Engineer: The target is a disease resistance protein from Brassicaceae, or possibly one domain of it: MGGICNFLSLVDVNIFNCEGLRELTFLIFAPKLRSLSVRYAEDLEDIINEEKACEGEESGIVPFPELKYLWLGGLPKLKNIYWKPLPFLCLEKISIGECPNLRKLPLDSTSGKQGENGCTIRYKDSRWIEGVKWADEATKKRFLPSCELVPLI

The starting design is a 90-residue minibinder: MEEVLRIIRKLYRSPFPDLPPGSLRLFILALDLRLYVFFTGSEEELYEIDDEEELREVFEKHGEAANPEFLKFFRSALEDLKAKRKKAER

How does it sit?

Analyst: All structures and outcomes here are model predictions, and experiments might show something different. The binder's strand, Leu24 to Ala30, pairs through backbone hydrogen bonds with the target's stretch from Ser9 to Phe16. The loop before that strand reaches target Arg34, Ser35 and Tyr69. The binder's third helix lies across target Phe7, Leu21, Phe26 and Phe29.

Engineer: The first trial gives the binder alanine in place of Ser14 and tyrosine in place of Phe16. What happens?

Analyst: It ranks about the same, so the starting design remains the current lead. Neither residue at loop position 14 holds a steady contact. Tyr16 rests against target Arg34 and Tyr69, as phenylalanine does, but loses Ser35, and its hydroxyl finds no partner.

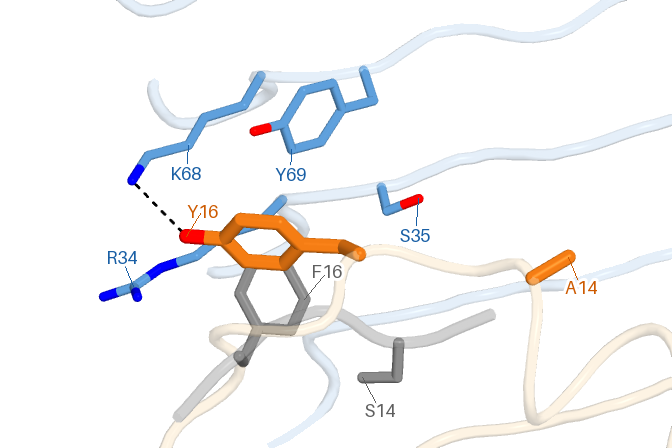
Tyrosine in place of Phe16 and alanine in place of Ser14 near target Arg34, Ser35, Lys68 and Tyr69, with the old binder overlaid on the new pose, old side chains gray, new ones orange and target residues blue. Throughout, dashed lines are the polar contacts of just the one model drawn; the description keeps to bonds found in a majority of the models.

Engineer: What about isoleucine in place of Ala77, in the third helix?

Analyst: That is a predicted gain, and it becomes the current lead. Both residues touch target Leu21, but the larger isoleucine probably buries more of that hydrophobic side chain.

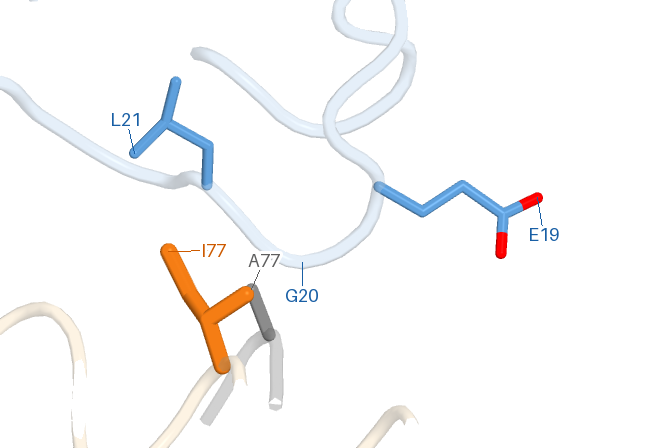
Isoleucine in place of Ala77, beside target Glu19, Gly20 and Leu21.

Engineer: And glutamate in place of the binder's Phe16?

Analyst: It outperforms the current lead in silico and is kept. Phenylalanine lies against target Arg34, Ser35, Lys68 and Tyr69. Glutamate still touches Lys68 and Tyr69 and forms salt bridges with Arg34 and Lys68. In this setting, an acid seems to suit the basic patch better than a ring.

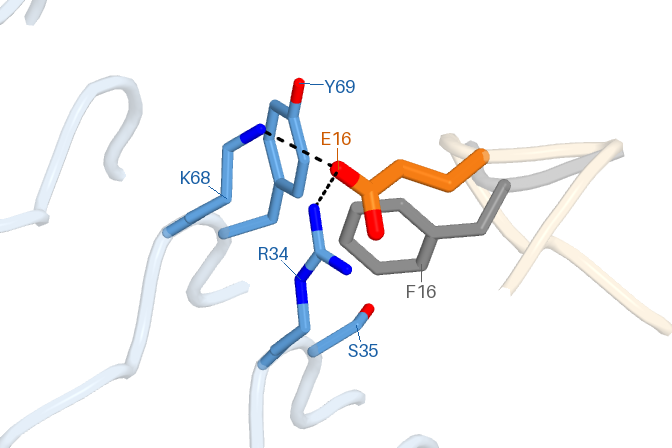
Glutamate in place of Phe16, with target Arg34, Ser35, Lys68 and Tyr69.

Engineer: How about isoleucine in place of Leu11, with aspartate in place of Glu16?

Analyst: The pair ranks worse and is dropped. The shorter aspartate keeps the salt bridges but no longer nestles against target Lys68 and Tyr69. In the first helix, Ile11 still touches target Phe16 but loses the backbone hydrogen bond to target Arg39. Either edit could be responsible.

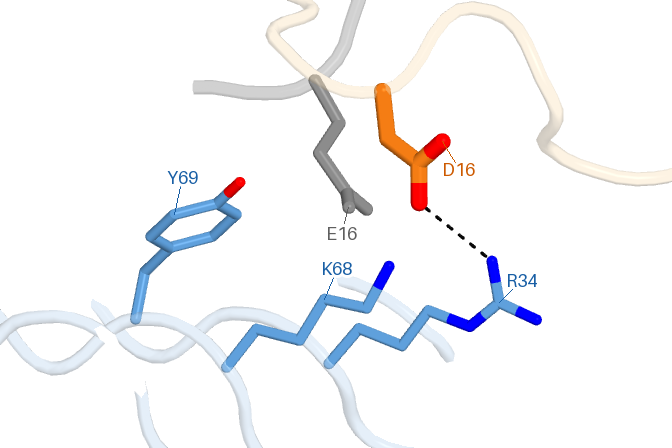
Aspartate in place of Glu16, with target Arg34, Lys68 and Tyr69.

Engineer: Now take alanine in place of Arg13, methionine in place of Arg25, and valines in place of Glu69 and Phe70.

Analyst: A large predicted loss, so none is kept. Ala13 gives up arginine's contact with target Trp71, though it also removes a positive charge near target Arg39. Met25 still touches target Asp12 but cannot complement its charge. Val69 retains target Phe29, while Val70 holds Phe7 and loses Phe26. The blame cannot be divided among them.

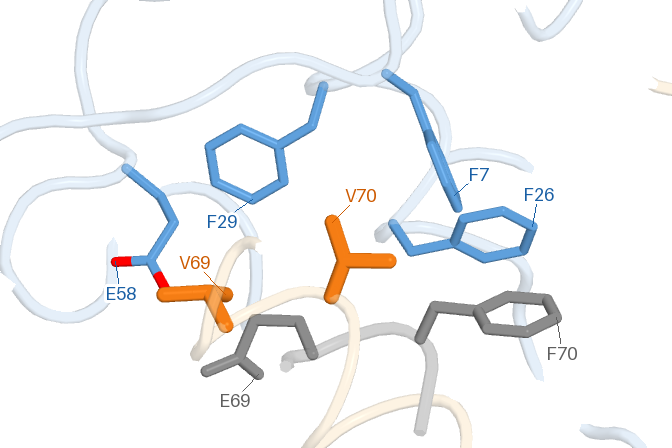
Valines in place of Phe70 and Glu69, near target Phe7, Phe26, Phe29 and Glu58.

Engineer: What does lysine in place of the binder's Ile7 do?

Analyst: It ranks lower and is discarded. Neither residue touches the target steadily, although binder Glu64 loses its hydrogen bond to target Ser9. The contacts offer little explanation, but isoleucine may support the binder's own fold.

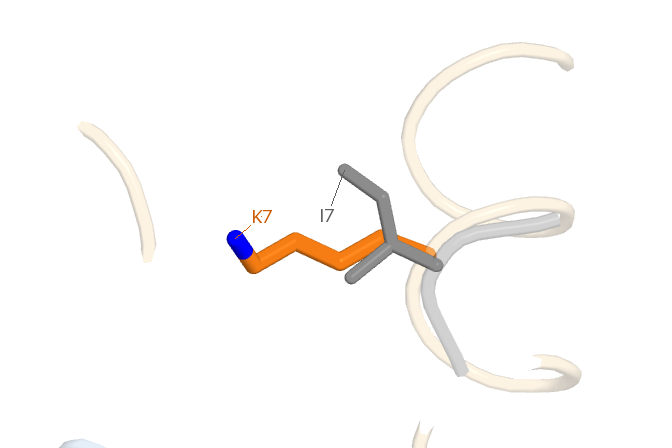
Lysine in place of Ile7, with no target residue close enough to draw.

Engineer: Suppose the binder gets glutamate in place of Ser14, valines in place of Glu16 and Phe70, and alanine in place of Phe73.

Analyst: The combination is expected to enhance affinity and becomes the current lead. Glu14 trades serine's hydrogen bond to target Asp12 for contact with Trp71 and a salt bridge to Arg122. Val16 gives up the salt bridges and settles against target Asp12 and Ser35. Val70 keeps target Phe7 and Phe26, whereas Ala73 keeps Phe26 but releases Leu21, Glu23 and Leu24. No edit earns the credit alone, but evidently neither large ring is essential here.

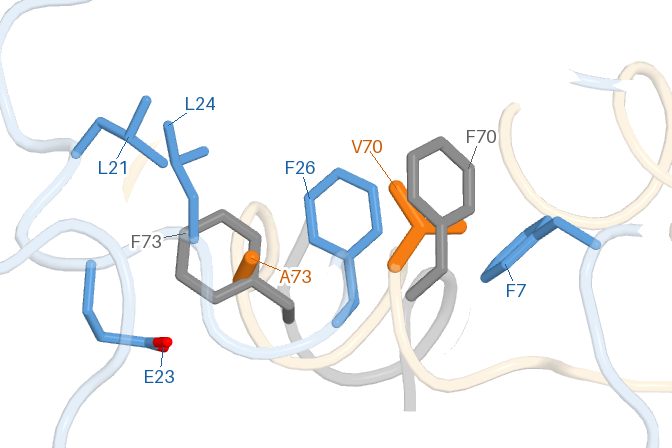
Alanine in place of Phe73 and valine in place of Phe70, with target Phe7, Leu21, Glu23, Leu24 and Phe26.

Engineer: What if glutamate returns in place of Val16?

Analyst: It underperforms in silico, so valine stays. The salt bridges to target Arg34 and Lys68 return, with a hydrogen bond to Tyr69. But valine's contacts with target Asp12 and Ser35 go, and binder Leu11 and Pro17 lose target Arg39 and Tyr69, respectively. Glutamate beats phenylalanine in the earlier loop yet trails valine in this one, which suggests that the fit of the whole loop can outweigh salt bridges.

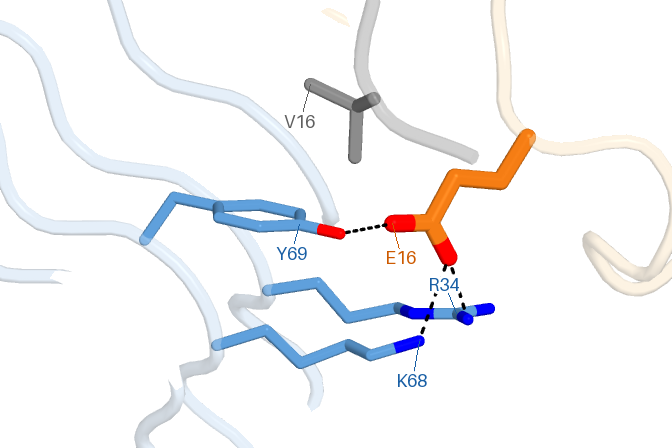
Glutamate in place of Val16 near target Arg34, Lys68 and Tyr69, with the old binder overlaid on the new pose.

Engineer: Consider aspartate in place of Leu11, leucine in place of Glu14, lysine in place of Leu26 and methionine in place of Leu29.

Analyst: That ranks far worse, with no reliable binding pose, and is dropped. In the current lead, Leu11 and Leu29 touch target Phe16, Glu14 bridges to target Arg122, and Leu26 sits against target Leu10 and Val13. Placing charges on hydrophobic surfaces is a plausible cause, though no edit is isolated.

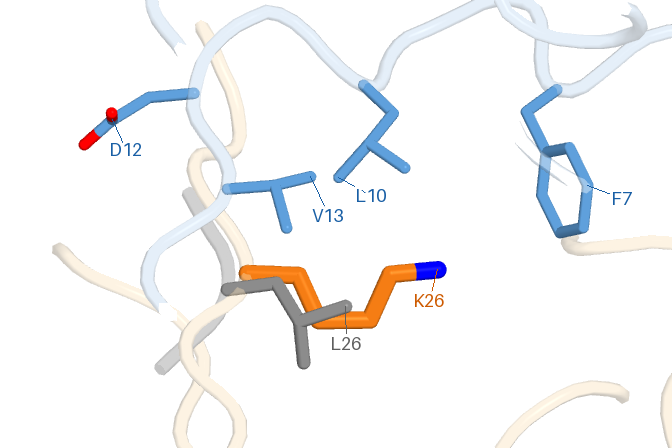
Lysine in place of Leu26 near target Phe7, Leu10, Asp12 and Val13, with the variant overlaid on the earlier pose.

Engineer: How does leucine in place of the binder's Glu69 fare?

Analyst: The ranking is essentially unchanged, so glutamate stays. Leucine keeps this helix position's contacts with target Phe26 and Phe29 and adds Thr25, to no evident benefit.

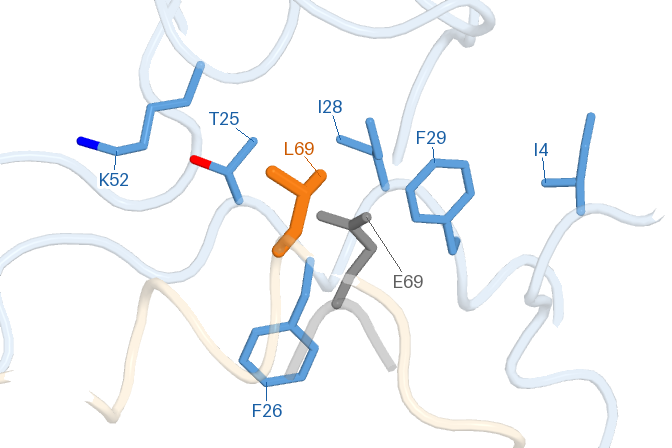
Leucine in place of Glu69, near target Thr25, Phe26 and Phe29.

Engineer: And asparagine in place of Glu69?

Analyst: Another tie, and the current lead stands. Asparagine touches target Phe26 but loses Phe29. With acidic, hydrophobic and neutral polar residues ranking alike, this side chain probably contributes little.

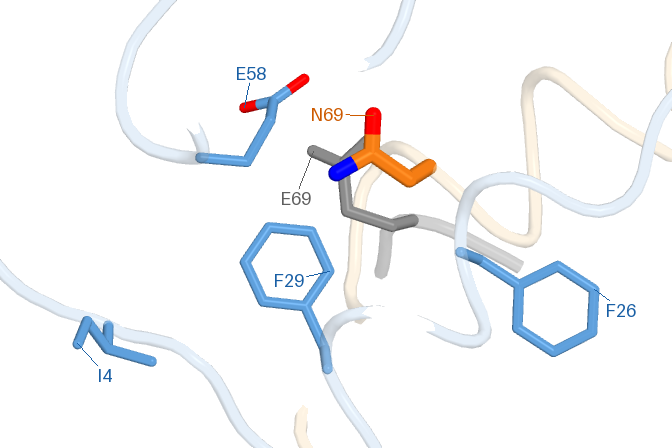
Asparagine in place of Glu69, near target Ile4, Phe26, Phe29 and Glu58.

Engineer: What about leucine in place of Ala73, with phenylalanine in place of Ile77?

Analyst: Together they are expected to reduce affinity and are not kept. Leu73 adds target Leu21 to its Phe26 contact, and Phe77 adds target Gly20 and Leu21 to Cys18 and Glu19. Yet binder Leu24 loses its backbone hydrogen bond to target Ser9. The combined bulk may shift the binder and strain the strand pairing.

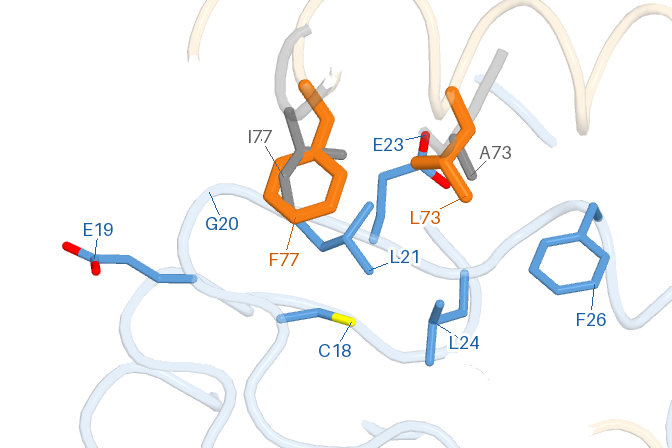
Phenylalanine in place of Ile77 and leucine in place of Ala73, along target Cys18 to Leu21 and Phe26.

Engineer: Take leucines in place of Ile28 and Phe74, phenylalanine in place of Leu29, and tyrosine in place of Phe59.

Analyst: The set underperforms badly in silico, yields no dependable pose and is discarded. In the current lead, Ile28 pairs its backbone with target Asn14 and Phe16, Leu29 touches that Phe16, Phe59 meets target Phe7, and Phe74 covers target Leu21 and Phe26. Reshaping so many hydrophobic residues could disturb either the fold or the interface.

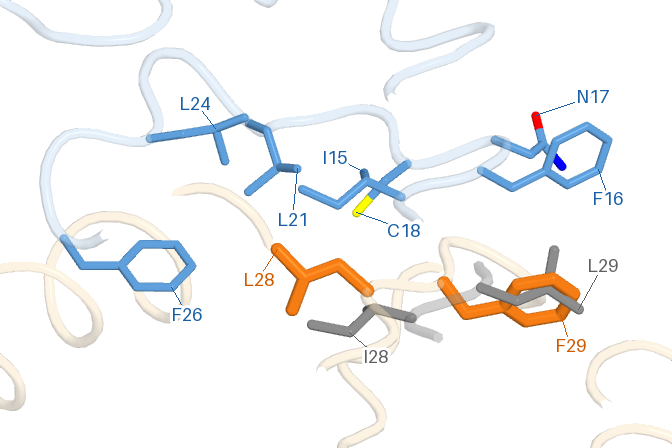
Leucine in place of Ile28 and phenylalanine in place of Leu29, near target Ile15, Phe16, Asn17 and Cys18.

Engineer: And glutamate in place of the binder's Tyr12?

Analyst: It ranks level with the current lead, so tyrosine remains. Glutamate loses this loop position's contact with target Asn14, while binder Glu14 gains a salt bridge to target Arg39. The ring appears dispensable, or its loss is offset.

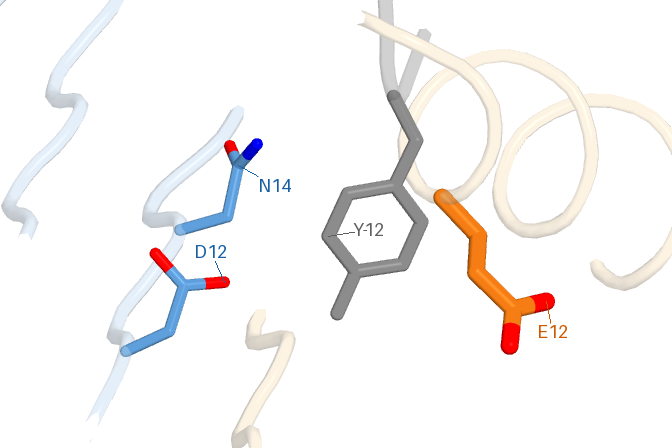
Glutamate in place of Tyr12, near target Asp12 and Asn14.

Engineer: What comes of glutamate in place of Pro17 and methionine in place of Glu64?

Analyst: The pair ranks higher and becomes the current lead. Glu17 gives up proline's contact with target Tyr69 and only grazes Arg34. Met64, in the loop before the third helix, keeps target Phe7 and adds Leu10. A flexible hydrophobic side chain plausibly suits that patch better than an acid, though the two edits are not separated.

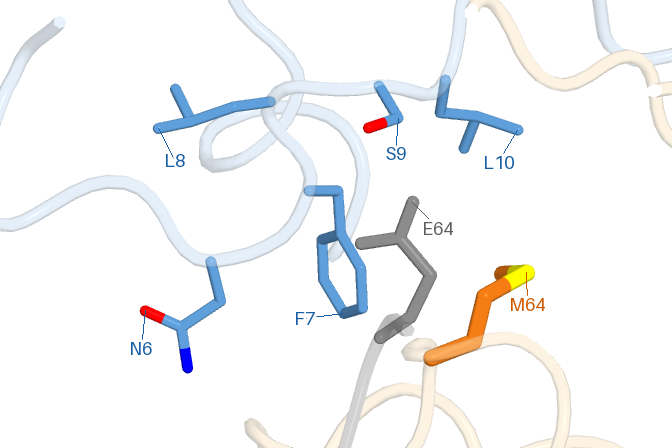
Methionine in place of Glu64, beside target Asn6 to Leu10.

Engineer: How about glutamate in place of Val16, with valine in place of Ala30?

Analyst: A predicted loss, and neither carries forward. Glu16 swaps contact with target Asp12 for a hydrogen bond to Tyr69, and binder Glu14 loses target Trp71. At the strand's end, Val30 keeps alanine's contacts and also presses against target Asn17. Glutamate already trails valine at position 16, so it is the likelier cause, but Val30 is not cleared.

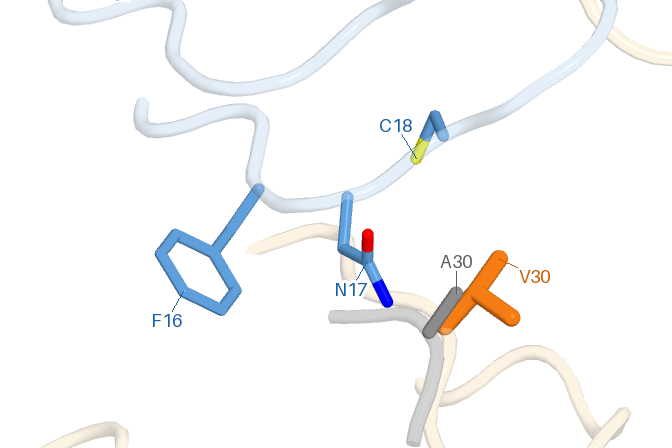
Valine in place of Ala30, with target Phe16, Asn17 and Cys18.

Engineer: Consider methionine in place of Glu14, leucines in place of Pro15 and Ile28, and histidine in place of Asp80.

Analyst: It ranks far lower, with no trustworthy pose, and is dropped. In the current lead, Glu14 touches target Trp71 and now bridges to Lys93, Pro15 brushes target Tyr69, Ile28 pairs with the target's strand, and Asp80 touches target Gly20 near the like-charged Glu19. Every set that loses the pose removes Glu14, Ile28 or both, making them suspects, though neither removal is tested alone.

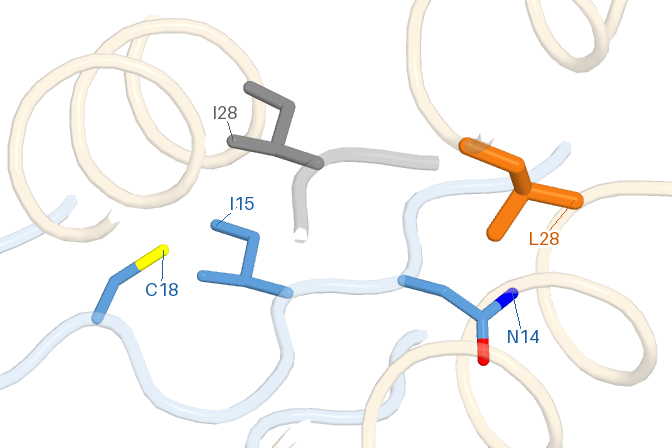
Leucine in place of Ile28 near target Asn14, Ile15 and Cys18, with the variant overlaid on the earlier pose.

Engineer: Which design is best overall?

Analyst: The one carrying Glu14, Val16, Glu17, Met64, Val70, Ala73 and Ile77. It ranks far better than the start and has a confidently predicted interface: MEEVLRIIRKLYREPVEDLPPGSLRLFILALDLRLYVFFTGSEEELYEIDDEEELREVFEKHGMAANPEVLKAFRSILEDLKAKRKKAER

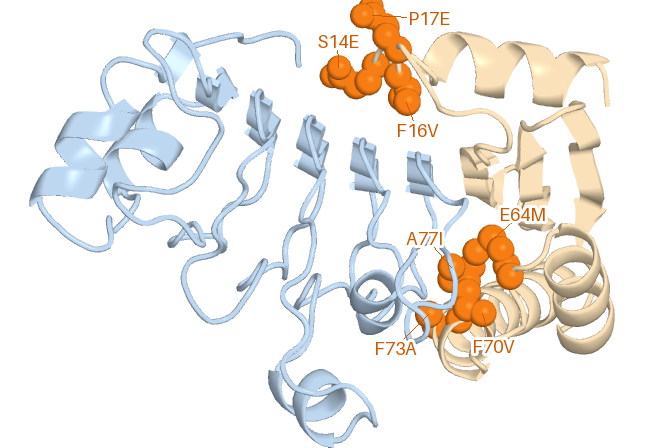
The final complex, target pale blue and binder pale orange, with side chains that differ from the start as orange spheres.

Engineer: So what does this target want from a binder?

Analyst: The predictions favor a strand at binder positions 24 to 30, paired along target Ser9 to Phe16, with Leu26, Ile28 and Leu29 retained and Arg25 facing target Asp12. Hydrophobic residues at 64, 70, 74 and 77 cover target Phe7, Leu10, Ile15, Leu21 and Phe26. Isoleucine at 77 and valine at 16 each have support from a single edit, while Glu14, Glu17, Met64, Val70 and Ala73 are favored only as parts of combinations. Positions 12 and 69 look tolerant.

The predictions argue against lysine at 7 and against enlarging 73 and 77 together. More tentatively, they disfavor charges at 11 and 26 and losing the acid at 14. Extra contacts or salt bridges seem a poor trade when they disturb the strand pairing or the loop's fit.